Scientist: The target is a ketosteroid isomerase-like protein from Actinomycetota: MASMNDNIKTVEAIYDAFGRADVGFIVDQLTDDVDWSSVSELPIAPWHGARHGTAEVQTFFQQLAETITVTEFTPLSFASNDTDVMTIVRFSSTSIRTGKSGTMELHHWWRFRDGKVYHYRGTEDTALAAQLLTD

The starting minibinder is: SPSGLHQLRILISIVELRIKELKKAGGDTDPKLKKEIAELKKKLKRLQKQLAADEAAEAAAAQ

Predicted structure:
């Protein structure tokens, strides 16, 4: 049985892999049927919305990389219970198309089954995202 | 780290992962998958060349 400490270490490793652009490592930490969503009720950014399974999760990273440049990604706080890791991340980006930049705090909810992520929810300042992505 | 380099590295990683997945799906024996792998390898080379060029440009600017 994975401990709360083990799940935090997995999320830390996922964030380290994002920093080095290792999408294969990130995908390896997910279940084949992972339920992954960057939450937005409106179609504000291409990376928003629900994705099911690792092939669709790859499109999240692709659309993010094609839309914005990441200028800061700093995990600030971690909390966990037996099955979940909750994080706050400072995230700065610049829109490739508009050139606008901004900083927000992301909230991530990682849910684990047998040491792998089966459910992910990310929430963000979608008003700032809209401002960055529009002229 | 430079923002443009990270984006190129993400895209390269995705292409590498897709090639790996196609090889697992029988891409070394299926002509259609072999062709798709060959096209992805061409894309990979172009992205890697662009990354190397951008790395060199950043190194020159830092001097």
């Amino acid at each position: 049985m994975a401990s709360m400490n083990d799940n935090i270490k997995t999320v830390e490793a996922i964030y380290d892999a994002f920093g080095r652009a290792d999408v294969g490592f990130i995908v390896d930490q997910l279940t084949d049927d992972v339920d992954w969503s960057s939450v937005s009720e409106l179609p504000i950014a291409p990376w928003h919305g629900a994705r099911h399974g690792t092939a669709e999760v790859q499109t999240f990273f692709q659309q993010l990389a094609e839309t914005i440049t990441v200028t800061e990604f700093t995990p600030l706080s971690f909390a966990s219970n037996d099955t979940d890791v909750m994080t706050i991340v400072r995230f700065s980006s610049t829109s490739i198309r508009t050139g606008k930049s901004g900083t927000m705090e992301l909230h991530h909810w990682w849910r684990f089954r047998d040491g792998k992520v089966y459910h992910y929810r990310g929430t963000e300042d979608t008003a700032l995202a809209a401002q960055l992505l529009t002229d | 780290s430079p923002s443009g380099l990270h984006q190129l590295r993400i895209l390269i990683s995705i292409v590498e992962l897709r090639i790996k997945e196609l090889k697992k799906a029988g891409g070394d024996t299926d002509p259609k998958l072999k062709k798709e792998i060959a096209e992805l390898k061409k894309k990979l080379k172009r992205l890697q060349k662009q990354l190397a060029a951008d790395e060199a440009a950043e190194a020159a600017a830092a001097q």

Every structure and binding outcome here comes from computation, not measurement.

If S3A+L11A were made, would binding suffer?

Colleague: Yes, predicted binding would suffer badly. Binder Ala3 rests against target Thr69, but trimming binder Leu11 removes its contacts with target Gln62 and Ala65, and binder Ile10 loses target Phe18. Lost nonpolar packing is the likely cost.

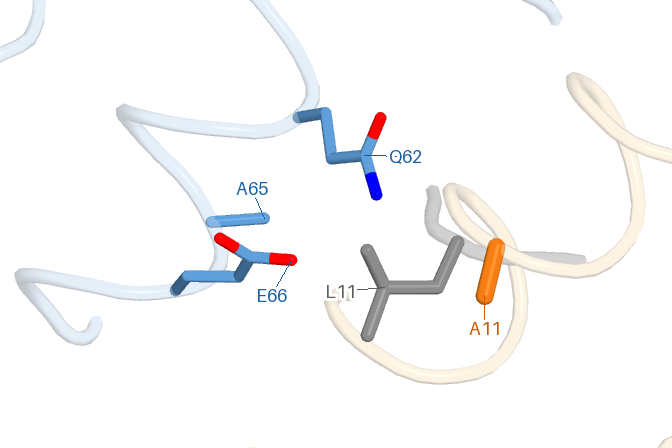
L11A beside target Gln62, Ala65 and Glu66, with the old side chain gray, the new one orange and target residues blue. Each close-up shows one of several predicted models, with close polar atoms joined by dashes; the discussion ignores those that don't recur across predictions.

Scientist: How does binding shift, if at all, with I10D?

Colleague: It shifts sharply downward in the prediction. Binder Ile10 sits among target Phe18, Ala21, Val23, Phe61 and Ala65. With aspartate, no reliable bound arrangement emerges, probably because burying a charge in that hydrophobic patch is costly.

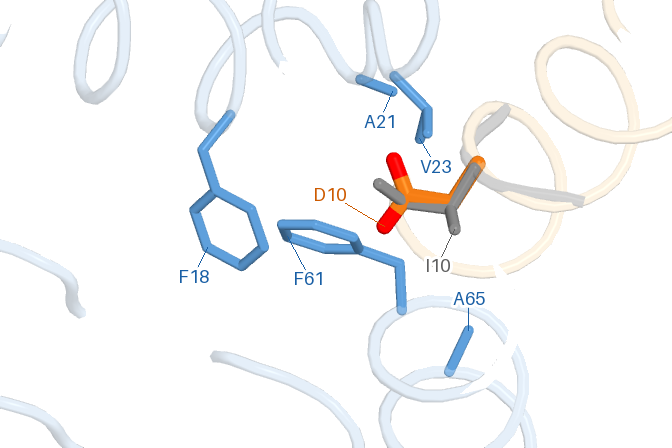
I10D laid onto the parent's pose, near target Phe18, Val23 and Phe61.

Scientist: Is H6K an upgrade over the parent sequence?

Colleague: No, it's a large predicted downgrade. Binder His6 lies against target Phe18 and Ala21 and hydrogen-bonds to the Phe18 backbone. Lysine reaches only target Gly19, and binder Ile10 loses much of its packing, suggesting that the ring helps seat the first helix.

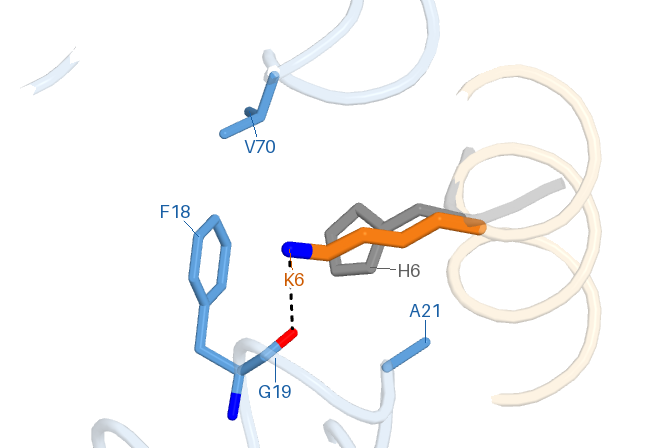
H6K near target Phe18, Gly19 and Ala21.

Scientist: Say we engineered in H6N+R9W. Gain, loss, or no real change?

Colleague: A heavy predicted loss. Binder Asn6 keeps none of histidine's contacts, and binder Ile10 loses target Val23. Binder Arg9 only grazes target Ala21, and tryptophan merely brushes target Arg20 and Ala21, apparently offering little compensation.

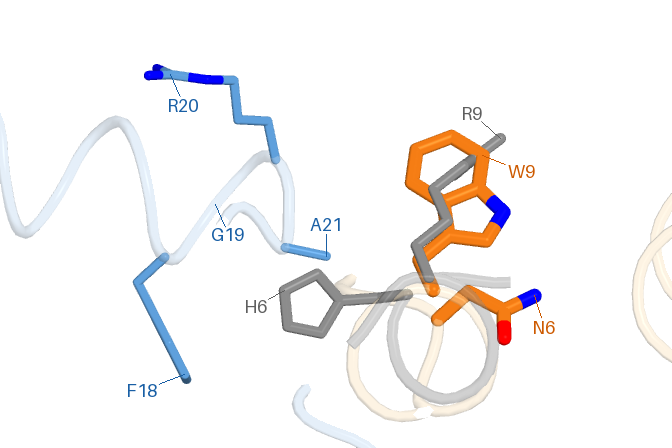
H6N+R9W near target Phe18, Arg20 and Ala21.

Scientist: Would binding suffer with Q7P?

Colleague: No, predicted binding would actually improve, so Q7P enters the parent sequence. Proline touches target Ala65 and Thr69, as glutamine does, while binder Leu5 replaces His6 against target Phe18 and Ala21. Proline's constrained backbone may rearrange the start of the helix.

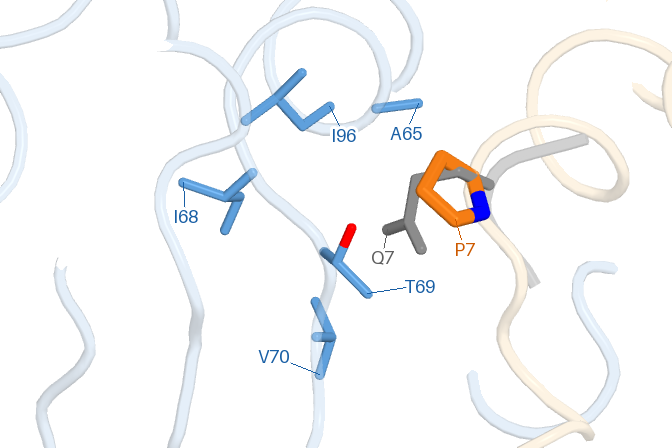
Q7P near target Ala65, Thr69 and Ile96.

Scientist: Can you tell me how binding shifts with R9Q+L11Q+I14E+L17E?

Colleague: Steeply downward, by the prediction, with no dependable placement on the target. In the parent, binder Leu11, Ile14 and Leu17 form a nonpolar stripe covering target residues including Val23, Val27, Phe61 and Ala65. Making it polar probably spoils that fit, though no single change can be blamed.

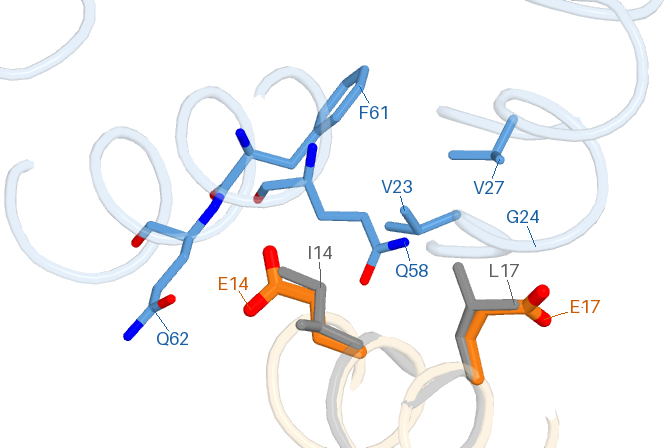
I14E+L17E laid onto the parent's pose, near target Val23, Val27 and Phe61.

Scientist: Is L11K+E21Q an upgrade?

Colleague: No, it's a predicted downgrade. Binder Lys11 retains target Ala65 and Glu66 but loses Gln62, and binder Ile10 loses target Ala21. Binder Glu21's hydrogen bond to target Gln58 gives way to a glancing touch. Either change could be responsible.

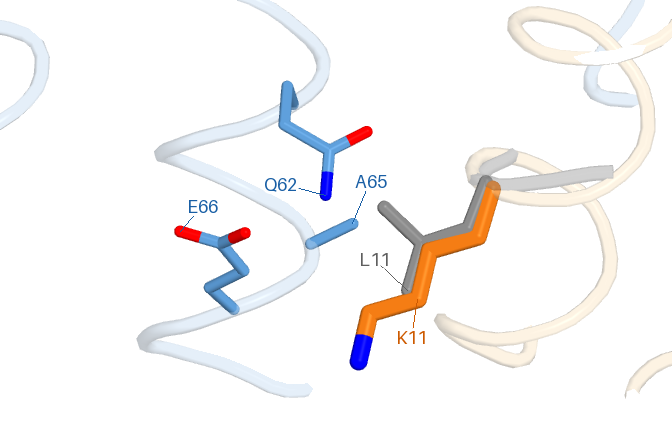
L11K beside target Gln62, Ala65 and Glu66.

Scientist: Say we made L5M+P7A+I10V+S13A. Gain, loss, or neither?

Colleague: No real change in predicted binding, so the parent stays. Binder Met5 loses leucine's contacts, Ala7 loses target Thr69, and Ala13 lacks serine's hydrogen bonds to the backbone of target Ala21 and Val23. But binder Val10 preserves isoleucine's packing, His6 regains its bond to target Phe18, and binder Ser3 meets target Thr69 and Thr71. These effects may cancel.

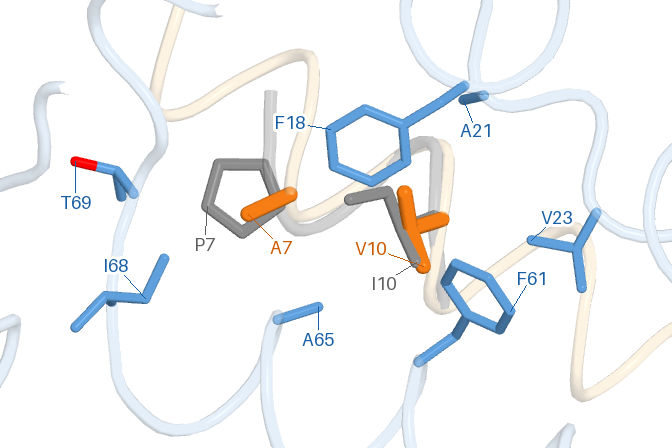
I10V+P7A near target Ala21, Phe61, Ala65 and Thr69.

Scientist: If A53E were made, would binding suffer?

Colleague: No, it's expected to hold steady. This position on the binder's second helix makes no lasting target contact with either side chain. The change isn't kept.

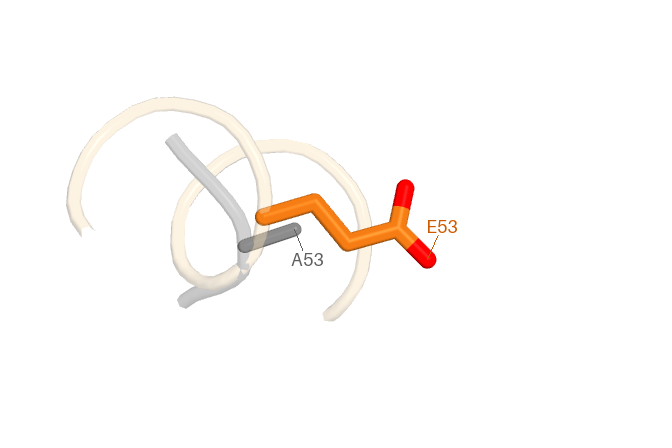
A53E, with no target residue close enough to draw.

Scientist: How does binding shift, if at all, with E21K?

Colleague: Predicted binding shifts downward. Binder Glu21 hydrogen-bonds to target Gln58, whereas lysine finds no stable partner. Glutamate can accept a hydrogen bond from that amide and lysine cannot, which may explain the drop.

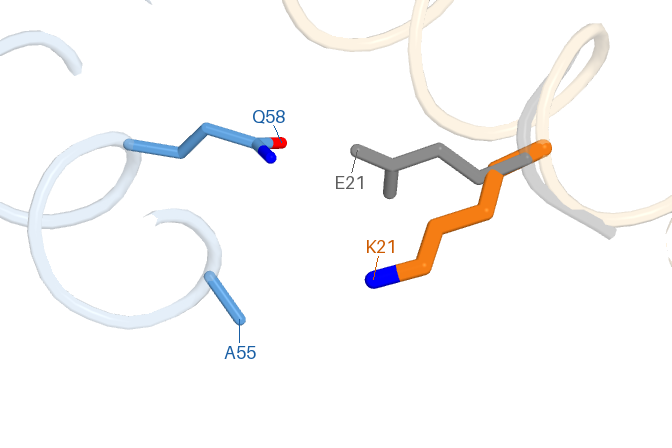
E21K near target Ala55 and Gln58.

Scientist: Is L5H+L17N an upgrade over the parent sequence?

Colleague: No, it's a severe predicted downgrade, and the binder's placement becomes uncertain. Binder Leu5 covers target Phe18, Gly19, Ala21 and Val70, while binder Leu17 covers target Gly24, Val27 and Gln58. Polar replacements plausibly suit these largely nonpolar surfaces poorly, but their effects aren't separated.

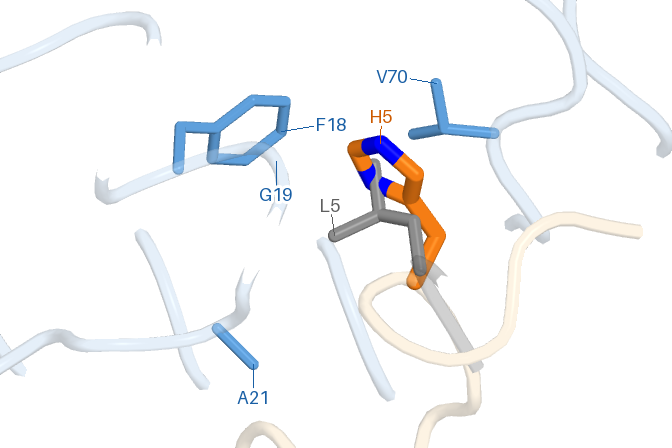
L5H near target Phe18, Ala21 and Val70.

Scientist: Suppose we introduced S13Y+I14S. Gain, loss, or no real change?

Colleague: A large computed loss, with no trustworthy bound structure. Binder Ser13 bonds to the target backbone, where tyrosine may be too bulky. Binder Ile14 lies against target Val23, Phe61 and Gln62, which a small, polar serine would probably cover poorly.

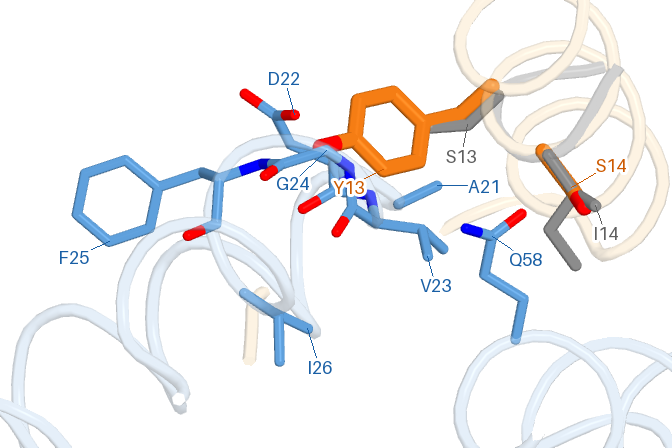
S13Y+I14S laid onto the parent's pose, near target Ala21, Val23 and Gly24.

Scientist: Would binding suffer with S3A+P7R+T29K+E36K?

Colleague: No, it's predicted to improve, and all four carry forward. Binder Ala3 gains target Thr71. Binder Arg7 keeps proline's contacts, reaches target Ile96 and hydrogen-bonds to the backbone of target Ala65. Binder His6 and Ile10 return to target Phe18 as binder Leu5 leaves it. Binder positions 29, in a loop, and 36, in the second helix, have no persistent target contact before or after. This step alone can't assign credit.

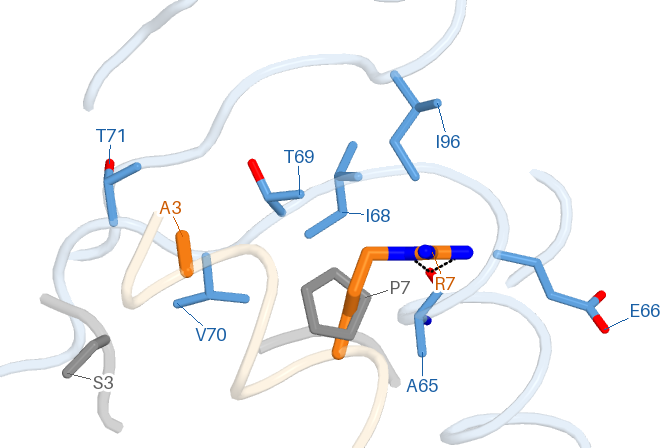
P7R+S3A near target Ala65, Thr69, Thr71 and Ile96.

Scientist: How does binding shift with R7P?

Colleague: It doesn't shift appreciably in the prediction, so Arg7 stays. Proline still touches target Ala65, Thr69 and Ile96 without arginine's hydrogen bond. Binder Leu5 again replaces His6 at target Phe18, and binder Ala3 loses target Thr71. Arginine therefore seems unnecessary for the previous gain.

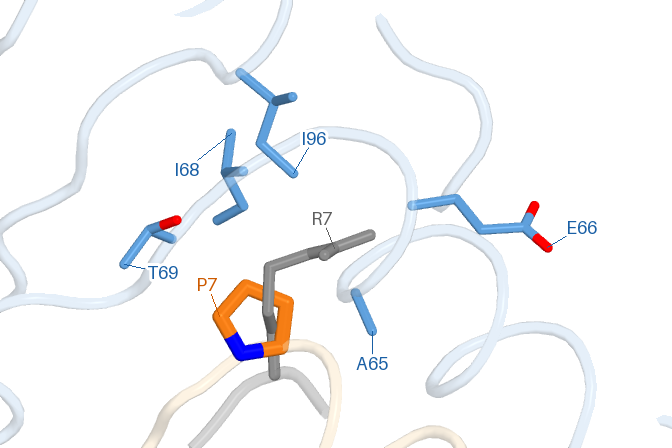
R7P near target Ala65, Thr69 and Ile96.

Scientist: Is G4E+L22A an upgrade?

Colleague: Yes, it's a predicted upgrade, and both are kept. Binder position 4 only skims target Thr69 either way, and binder position 22 has no stable contact, so their own contacts don't explain it. Elsewhere, binder Arg18 gains a hydrogen bond to target Gln62, while binder Ala3 and Leu17 lose target Thr71 and Gly24, respectively. Replacing flexible glycine might steady the first helix.

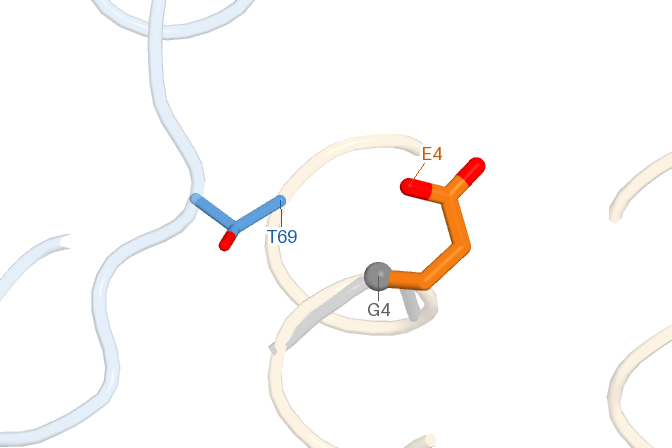
G4E near target Thr69.

Scientist: Say we engineered in H6I+R18N. Gain, loss, or no real change?

Colleague: A large predicted loss, leaving no convincing docked arrangement, so the parent stands. Isoleucine's side chain cannot reproduce binder His6's bond to the target Phe18 backbone, and binder Asn18 may be too short to reach target Gln62. Either could matter.

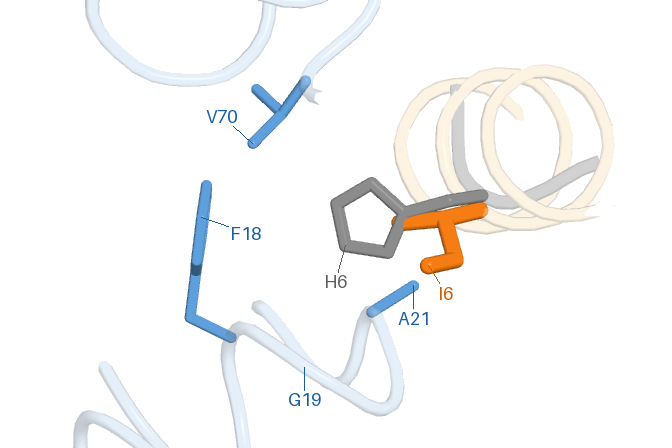
H6I near target Phe18, Gly19 and Ala21.

Scientist: Which design comes out best?

Colleague: The one carrying S3A+G4E+Q7R+L22A+T29K+E36K. Its interface is modelled confidently, and it is predicted to bind far better than the start: SPAELHRLRILISIVELRIKEAKKAGGDKDPKLKKKIAELKKKLKRLQKQLAADEAAEAAAAQ

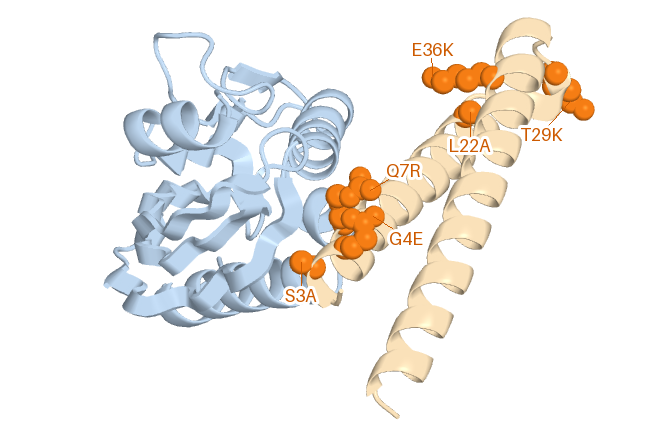
The final complex, with the target pale blue, the binder pale orange and side chains that differ from the start as orange spheres.

Scientist: What does this target want from a binder?

Colleague: The predictions favor a helix with a nonpolar face, made of binder Ile10, Leu11, Ile14 and Leu17, over target Phe18, Val23, Val27, Phe61 and Ala65. Binder position 10 suits a branched hydrophobic residue, with valine tolerated in one combination. The evidence for the other three comes from grouped changes.

Around that face, they favor hydrogen bonds from binder His6 and Ser13 to the target backbone, and from binder Arg18 and Glu21 to target Gln62 and Gln58, respectively. Binder position 13 also takes a small alanine in combination, and position 7 accepts arginine or proline.

They argue against aspartate at binder position 10, lysine at 6 or 21, and combinations that replace His6, strip back the nonpolar face or make it polar.